# Designing a nanobody against an orphan protein from Vibrionaceae

Target, an orphan protein from Vibrionaceae (possibly one domain of it): MAMNKYKIFFVLLFIAGNVQAKEDKAAYQDCILQYVTGTEDPSAASMLTHACNQLYVDNFMLSEKDANYNQCLLDYLPDSKNRAVSMKVKQTCNEKHRSFFN

Starting nanobody, numbered sequentially along the chain: QVQLVESGGGMVQPGGSLRLSCAASGFPFSKFPMSWVRRAPGKGPEWVSTINRHGSYASYADSVKGRFTISRDNAKNTLYLQMNSLKPEDTALYYCARARARREPGGADHWGQGTQVTVSS

Co-folded model of the target and the binder:
């Protein structure tokens, strides 16, 4: 049964990898539709899209501080009206969640 | 301060319907996605549904898709969950919460006190 064990192992790894990629894509798309749609400032929309990517796609080594920073962006950037406000929100979220002393 | 108050729970037979409400105050409700989360007896919290801030997009757990409908009325600061074709496994304490990107237990920003839904013969 060693060959059957390794065959099952490889099938489970392939299935797990495909399921994870599909779930990541679906979660990312859900994040976009939940947070990015209706956003008025293009720079805010870009930063929100990146935050969704960090939280759901590029998250292998994502620290708790980085996750909290990206969540802060998702919470407050959709309300931003212009680039100046968006950059201030980004700066504030960064200082609140990713400063050395936090 | 953020307050979320759920209501509309009760006892219902299998196949029945209930509509839950969540009254929100203390924050700009129309600016946040909102979620329903439930806790069945002896189990941890389970995400049920999330709706975006405009009410134009909603997502659902597989276990409730097609039976439950989330909606919101931003003029009334109220979140709703229409539950149809109820099953015994839907028995739980239902909470409303401000959504977070990660739909893990404890990932919600704030929780209400919950409203009990009991589905039994």
């Amino acid at each position: 049964m060693a060959m059957n064990k390794y065959k099952i192992f490889f099938v489970l790894l392939f299935i797990a990898g495909n399921v994870q990629a599909k779930e990541d894509k679906a979660a990312y798309q859900d994040c976009i539709l939940q947070y990015v749609t209706g956003t008025e400032d293009p720079s805010a929309a870009s930063m929100l899209t990146h935050a969704c990517n960090q939280l759901y796609v590029d998250n292998f080594m994502l620290s708790e501080k980085d996750a909290n920073y990206n969540q802060c962006l998702l919470d407050y950037l959709p309300d931003s009206k212009n680039r100046a406000v968006s950059m201030k929100v980004k700066q504030t979220c960064n200082e609140k969640h990713r400063s050395f002393f936090n | 301060q953020v307050q979320l108050v759920e209501s509309g729970g009760g006892m219902v037979q299998p196949g029945g319907s209930l509509r839950l409400s969540c009254a929100a105050s203390g924050f700009p409700f129309s600016k946040f996605p909102m979620s329903w989360v439930r806790r069945a007896p002896g189990k941890g919290p389970e995400w049920v549904s999330t709706i975006n801030r405009h009410g134009s997009y909603a997502s659902y757990a597989d276990s409730v898709k097609g039976r439950f409908t989330i909606s919101r009325d931003n003029a009334k600061n109220t979140l709703y969950l229409q539950m149809n074709s109820l099953k015994p496994e839907d028995t739980a304490l239902y909470y409303c919460a401000r959504a977070r990107a990660r739909r893990e237990p404890g990932g919600a920003d704030h929780w209400g006190q919950g409203t009990q839904v009991t589905v039994s013969s």

Every structure and outcome here comes from computed predictions, not from measurement.

## R98→K

Problem: What is the binding verdict on R98→K, in the nanobody's CDR3?

Solution: Favorable, with stronger predicted binding. This variant becomes the reference, the design that new mutations are made on and compared with. The starting nanobody cannot be placed reliably on the target, while this one can. K98 keeps up no contact with the target, so the smaller cationic group may act indirectly, through the shape of the loop.

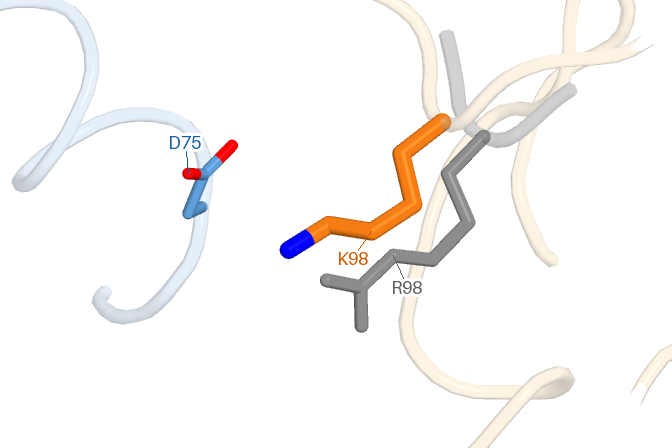
R98→K and target D75, with the old side chain in gray, the new one in orange and the target in blue. Throughout, dashed lines are the polar contacts of just the one model drawn; the discussion ignores those that don't recur across predictions.

## A99→Y

Problem: Compared with the reference, does A99→Y in CDR3 improve binding?

Solution: No, predicted binding declines sharply, and A99 stays. The alanine only grazes target Y35 and Q71, and with tyrosine no dependable binding arrangement emerges. A likely reading is that this spot has room for a methyl group but not an aromatic ring.

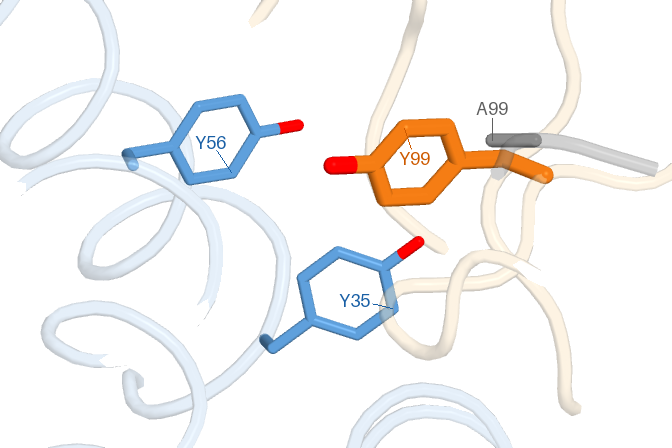
A99→Y laid onto the reference pose, beside target Y35 and Y56.

## P33→V

Problem: Is P33→V, in CDR1, favorable or unfavorable for binding?

Solution: Strongly favorable in the prediction, and it becomes the reference. Both residues rest against target Y35. Elsewhere, binder R102 gains a hydrogen bond to the backbone of target L62, while binder A101 loses a backbone hydrogen bond to target Y56. Valine keeps a nonpolar surface against the tyrosine without proline's backbone constraint, which may let the loops settle better.

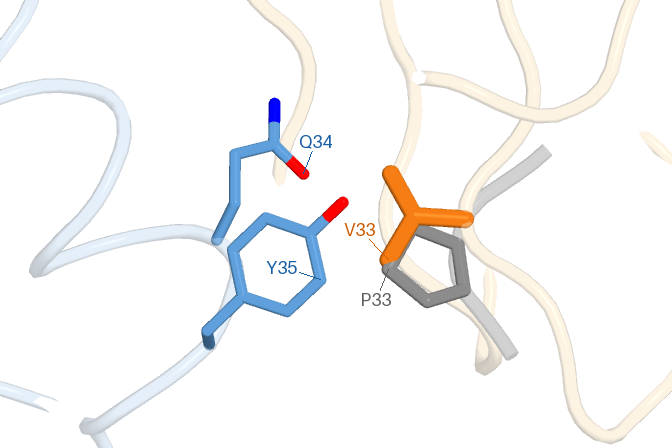
P33→V beside target Q34 and Y35.

## R102→Y

Problem: What is the verdict on R102→Y in CDR3?

Solution: Unfavorable, with weaker predicted binding, so the reference stands. The arginine forms a salt bridge with target E64, hydrogen bonds to the target backbone at N59 and L62, and lies against L62 and A67. Tyrosine merely brushes target A2, M3 and N4. The nanobody also shifts, and its S59 loses a hydrogen bond to target D30. A neutral ring apparently cannot replace arginine's charge and multiple donors.

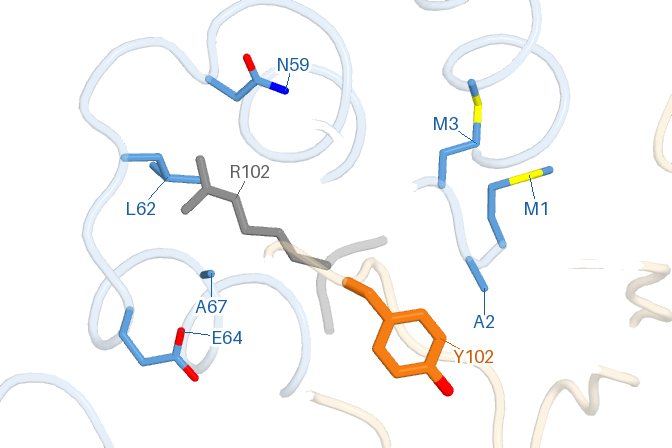
R102→Y with target residues including A2, M3, N59, L62, E64 and A67.

## R102→E

Problem: Does R102→E bind better than the reference?

Solution: No, modelled binding declines, and R102 is kept. Glutamate gives up the arginine's contacts for a glancing touch on target Y56. Again the pose moves and binder S59 loses its bond to target D30. Repulsion from target E64 could contribute, but neutral tyrosine also falls short, so losing arginine's interactions is the simpler inference.

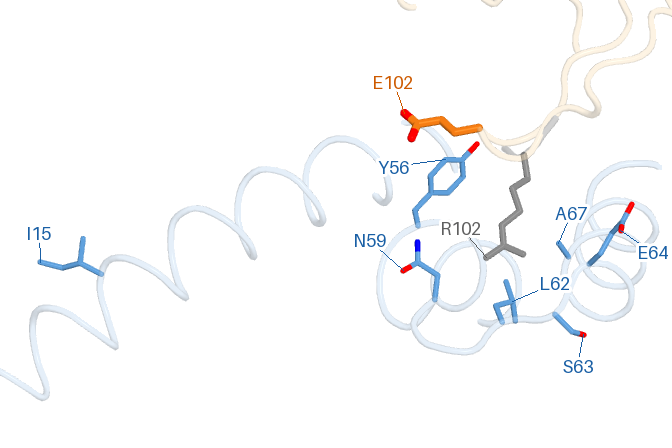
R102→E with target residues including Y56, N59, L62 and E64.

## R100→Q

Problem: Is R100→Q, in CDR3, favorable or unfavorable?

Solution: Unfavorable for predicted binding, so R100 remains. Both side chains lie against target Q71, but only arginine hydrogen bonds to target N68. The nanobody repositions, bringing its K31 against target D79. Glutamine can form hydrogen bonds too, so its shorter reach or missing charge may be the limitation.

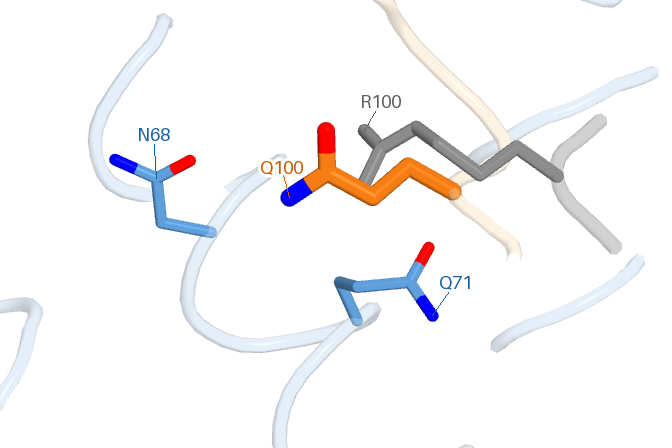
R100→Q beside target N68 and Q71.

## A58→L

Problem: How does binding fare with A58→L, in CDR2?

Solution: It is predicted to weaken, and the mutation is dropped. Alanine lightly touches target Q34, whereas leucine finds no lasting partner. Two hydrogen bonds disappear, from the backbone of binder T50 to target Q34 and from binder S59 to target D30. The added bulk seems to unsettle its neighbors.

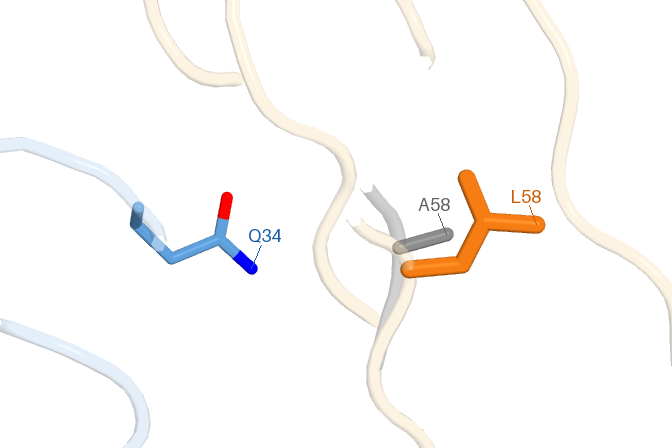
A58→L beside target Q34.

## R103→L

Problem: Set against the reference, has R103→L in CDR3 improved binding?

Solution: Yes, predicted binding improves, and this variant is the new reference. Neither arginine nor leucine holds a contact with the target, so the contacts do not explain the gain. An effect on the loop's preferred shape is one possibility.

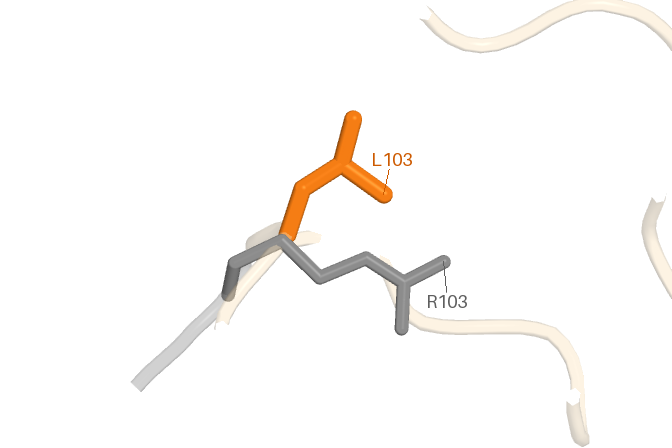
R103→L, with no target residue close enough to draw.

## E104→P

Problem: Does E104→P, in CDR3, help or hurt binding?

Solution: It hurts predicted binding badly, and the reference is unchanged. The glutamate sits near the like charge of target E64. Proline removes that pairing and makes no steady contact itself, while binder Y57 comes to rest on target D30. Neither change accounts for the loss. Proline may restrict the loop unfavorably in this particular sequence.

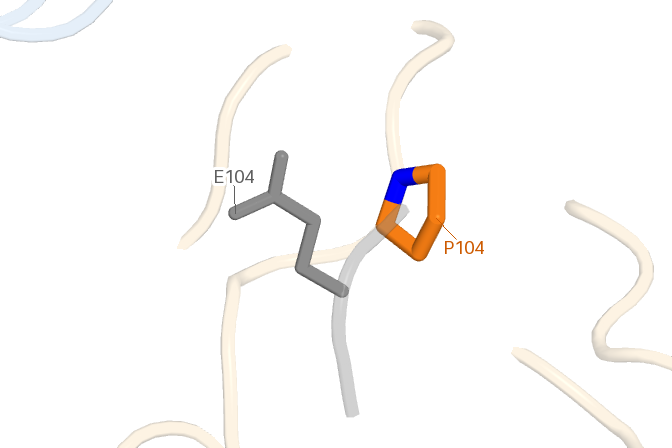
E104→P with the old binder laid onto the new pose and no target residue near enough to show.

## S56→D

Problem: What is the binding verdict on S56→D, in CDR2?

Solution: Indifferent, with no real change predicted, so the reference keeps S56. Neither side chain engages the target, which may be why the added charge is tolerated. The backbone hydrogen bond from binder T50 to target Q34 is lost, at no evident cost here.

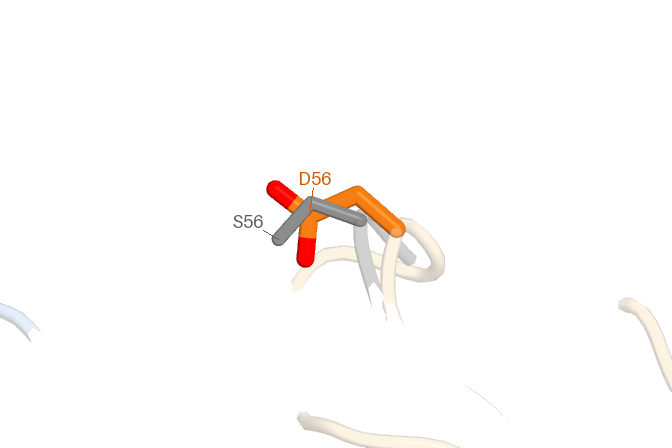
S56→D, with no target residue in drawing range.

## I51→H, E104→P, G106→I and A108→G

Problem: Does combining I51→H in CDR2 with E104→P, G106→I and A108→G in CDR3 improve on the reference?

Solution: Yes, computed binding improves, and all four mutations enter the reference. Binder position 51 skims target Q34 before and after, and none of the three new CDR3 residues holds a target contact. Binder R100, however, gains a salt bridge with target D75, and the like-charge pairing of binder E104 with target E64 is gone.

E104→P is very costly alone, so its effect evidently depends on the surrounding sequence. Removing a glycine at 106 and adding one at 108 might let the loop accommodate proline, but no single mutation can be given the credit.

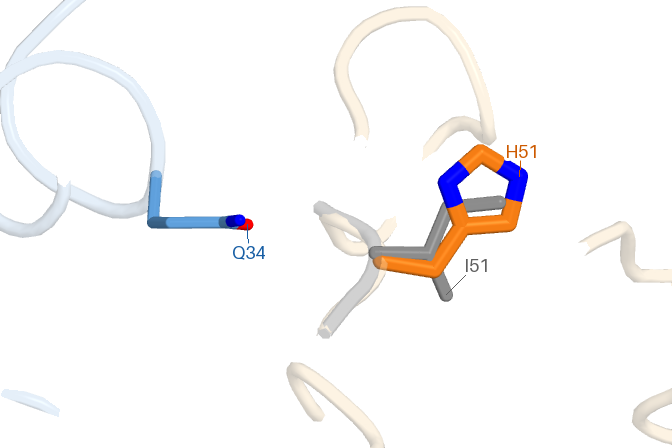
I51→H beside target Q34.

## S59→V

Problem: Is S59→V, in CDR2, favorable or unfavorable for binding?

Solution: Strongly unfavorable in the prediction, so S59 stays. Serine hydrogen bonds to target D30 and Q34, while valine, with no hydroxyl, only presses against D30. The pose changes, and binder T50 loses its backbone bond to target Q34. This polar patch appears to need a small hydrogen-bonding partner.

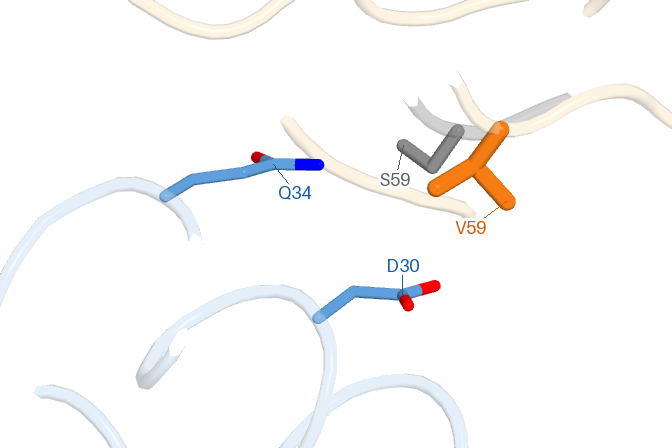
S59→V beside target D30 and Q34.

## V33→P, H51→I, K98→R and L103→Y

Problem: What is the verdict on V33→P, H51→I, K98→R and L103→Y, spread over all three CDRs?

Solution: Unfavorable, with much weaker predicted binding, and none is kept. Binder V33 now lies against both target Q34 and Y35, whereas proline retains only Y35. Position 51 still grazes target Q34, and positions 98 and 103 still lack steady contacts.

CDR3 also rearranges its hold. Binder A99 loses its backbone bond to target Q71, R100 its salt bridge with target D75, and A101 its packing against target L55. In exchange, binder A101 and R102 form backbone bonds to target Y56, and R102 meets target L55. The trade looks poor, though this variant cannot show which mutation is responsible.

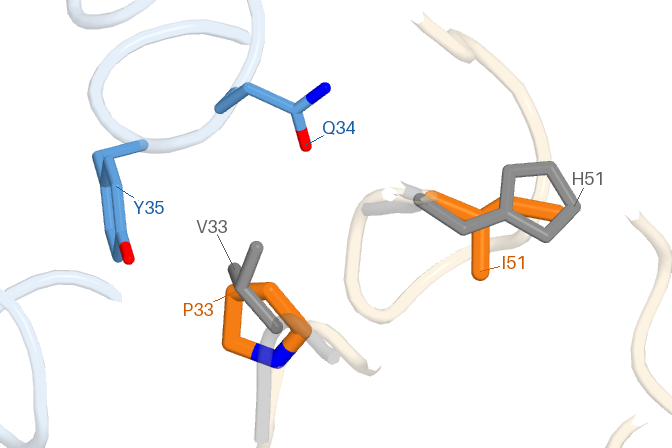
V33→P and H51→I beside target Q34 and Y35.

## H51→L, R53→M, Y57→L and S59→L

Problem: Do H51→L, R53→M, Y57→L and S59→L, all in CDR2, improve binding over the reference?

Solution: No, predicted binding falls steeply, and the reference holds. There, binder R53 lies against target P78 and forms a salt bridge with D79. Binder Y57 hydrogen bonds to target D30 and covers L33 and Q34. Binder S59 bonds to target D30 and Q34, and H51 grazes the latter. The variant has no reliable placement, plausibly because its four nonpolar side chains offer the target's aspartates neither charge nor hydrogen bonds.

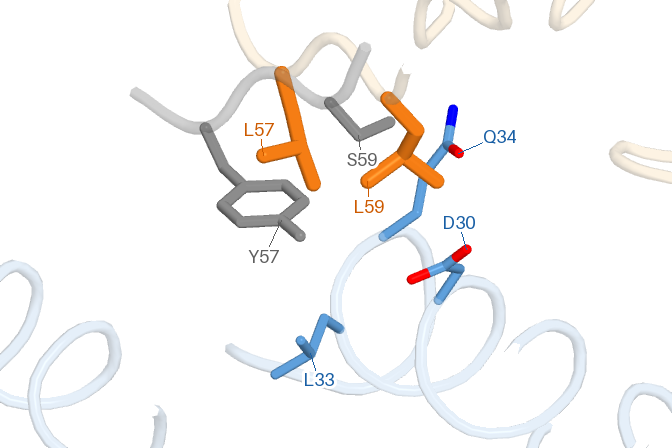
Y57→L and S59→L beside target D30, L33 and Q34.

## F32→L, T50→N, Y57→D and R102→T

Problem: Are F32→L, T50→N, Y57→D and R102→T together favorable or unfavorable?

Solution: Very unfavorable for modelled binding, and all are discarded. In the reference, CDR1 residue F32 rests on target D75 and Y76, and CDR2 residue T50 holds target Q34 by packing and a backbone bond. Binder Y57 and R102 hydrogen bond to target D30 and the L62 backbone, respectively. The variant yields no trustworthy complex. Putting an aspartate near target D30 is one suspect, but the four effects cannot be separated.

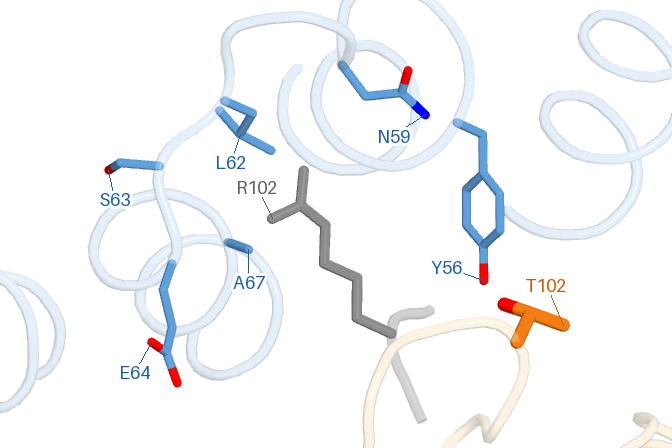
R102→T laid onto the reference pose, with target residues including L62, E64 and A67.

## N52→Y

Problem: How does binding fare with N52→Y, in CDR2?

Solution: It is predicted to be far weaker, so N52 is retained. The asparagine fits against target Q34 and makes a backbone hydrogen bond to it. With tyrosine, the nanobody's position becomes uncertain. Tyrosine has the same backbone groups to offer, so crowding by its ring is the likelier cause.

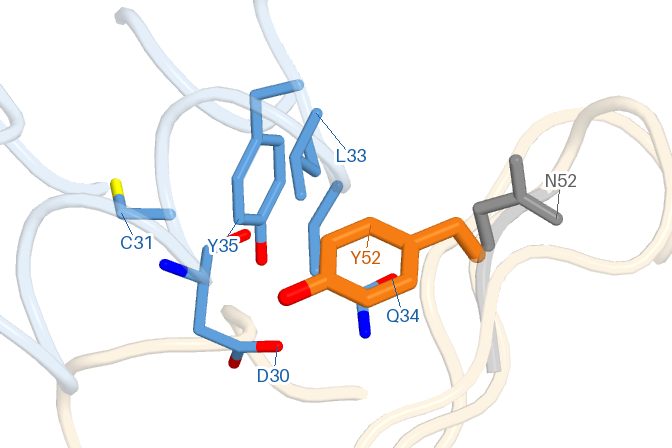
N52→Y laid onto the reference pose, beside target D30, C31, L33, Q34 and Y35.

## V33→P

Problem: Does V33→P alone, in CDR1, improve on the reference?

Solution: No, predicted binding declines greatly, and V33 stays. Proline keeps the contact with target Y35 but loses the one with Q34. This mirrors the gain from P33→V and shows that V33→P is enough for a large loss without its three earlier companions. Since that gain came without new packing on target Q34, backbone freedom may matter as well as fit.

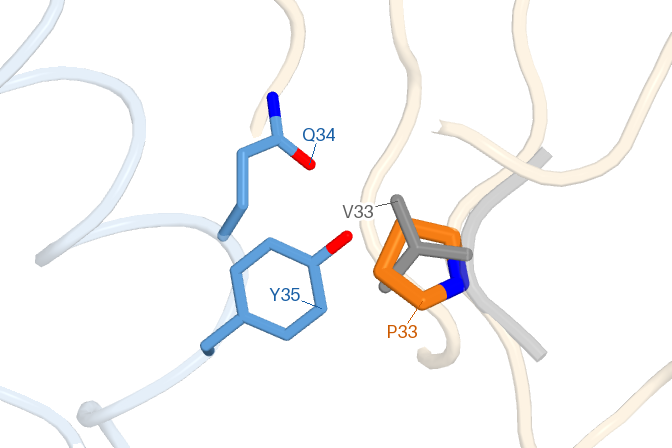
V33→P beside target Q34 and Y35.

## T50→Y, R53→I, Y57→H and S59→A

Problem: Is the CDR2 combination T50→Y, R53→I, Y57→H and S59→A favorable or unfavorable?

Solution: Strongly unfavorable in the prediction, leaving the reference as it is. No convincing binding arrangement remains. Tyrosine may crowd target Q34 where threonine fits, and isoleucine cannot form arginine's salt bridge with target D79. Histidine and alanine lack the hydroxyls of Y57 and S59, both partners of target D30. Any of these changes could contribute.

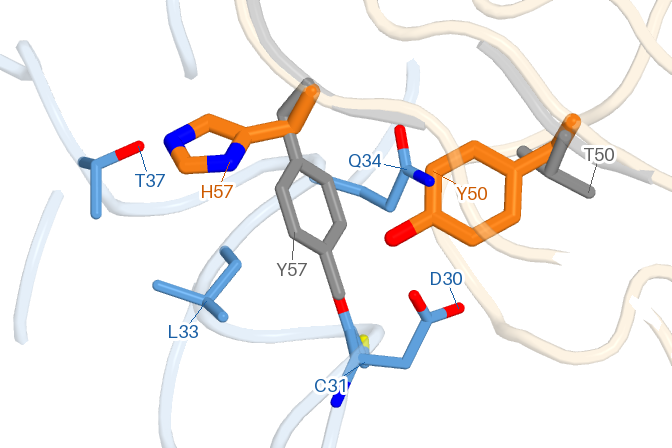
Y57→H and T50→Y laid onto the reference pose, beside target D30, C31, L33, Q34 and T37.

## The resulting design and what the target wants

The best design overall carries P33→V, I51→H, R98→K, R103→L, E104→P, G106→I and A108→G. It is predicted to bind far better than the start, through a confidently modelled interface.

Final sequence: QVQLVESGGGMVQPGGSLRLSCAASGFPFSKFVMSWVRRAPGKGPEWVSTHNRHGSYASYADSVKGRFTISRDNAKNTLYLQMNSLKPEDTALYYCAKARARLPPIGGDHWGQGTQVTVSS

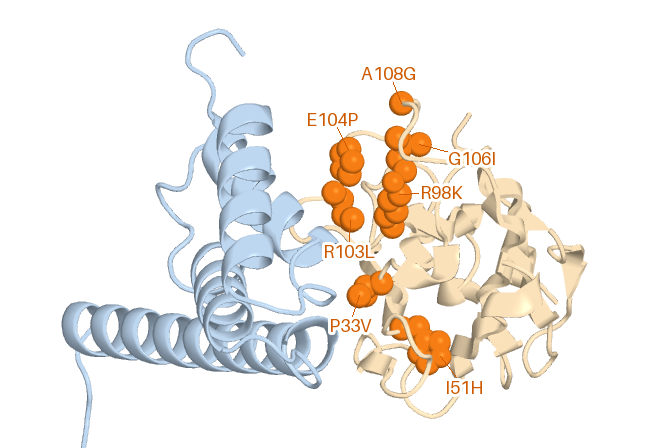
The whole final complex, with the target in pale blue, the binder in pale orange and side chains that differ from the start as orange spheres.

Along the target's helical stretch from D30 to Y35, the predictions favor a close fit with hydrogen bonds. On the binder, that means valine over proline at 33, compact T50 and N52 against target Q34, and hydroxyl-bearing Y57 and S59 facing target D30.

Around target D75 to D79, they favor positive charge. Binder K31 and R53 pair with target D79, and binder R100 with target D75, while the binder's aromatic F32 covers target D75 and Y76. Support for binder K31, F32, T50, R53 and Y57 is less direct, since none is mutated alone.

In CDR3, the favored design has small A99 and A101, whose backbones bond to target Q71, and an arginine at 102 that reaches the backbone of target L62. Binder K98 and L103 also help, despite having no steady target contact.

The predictions disfavor bulky replacements at binder positions 52, 58 and 99, valine at 59, replacing R100 or R102, and stripping CDR2 of its polar side chains. They favor proline at 104 only in the variant that also brings H51, I106 and G108.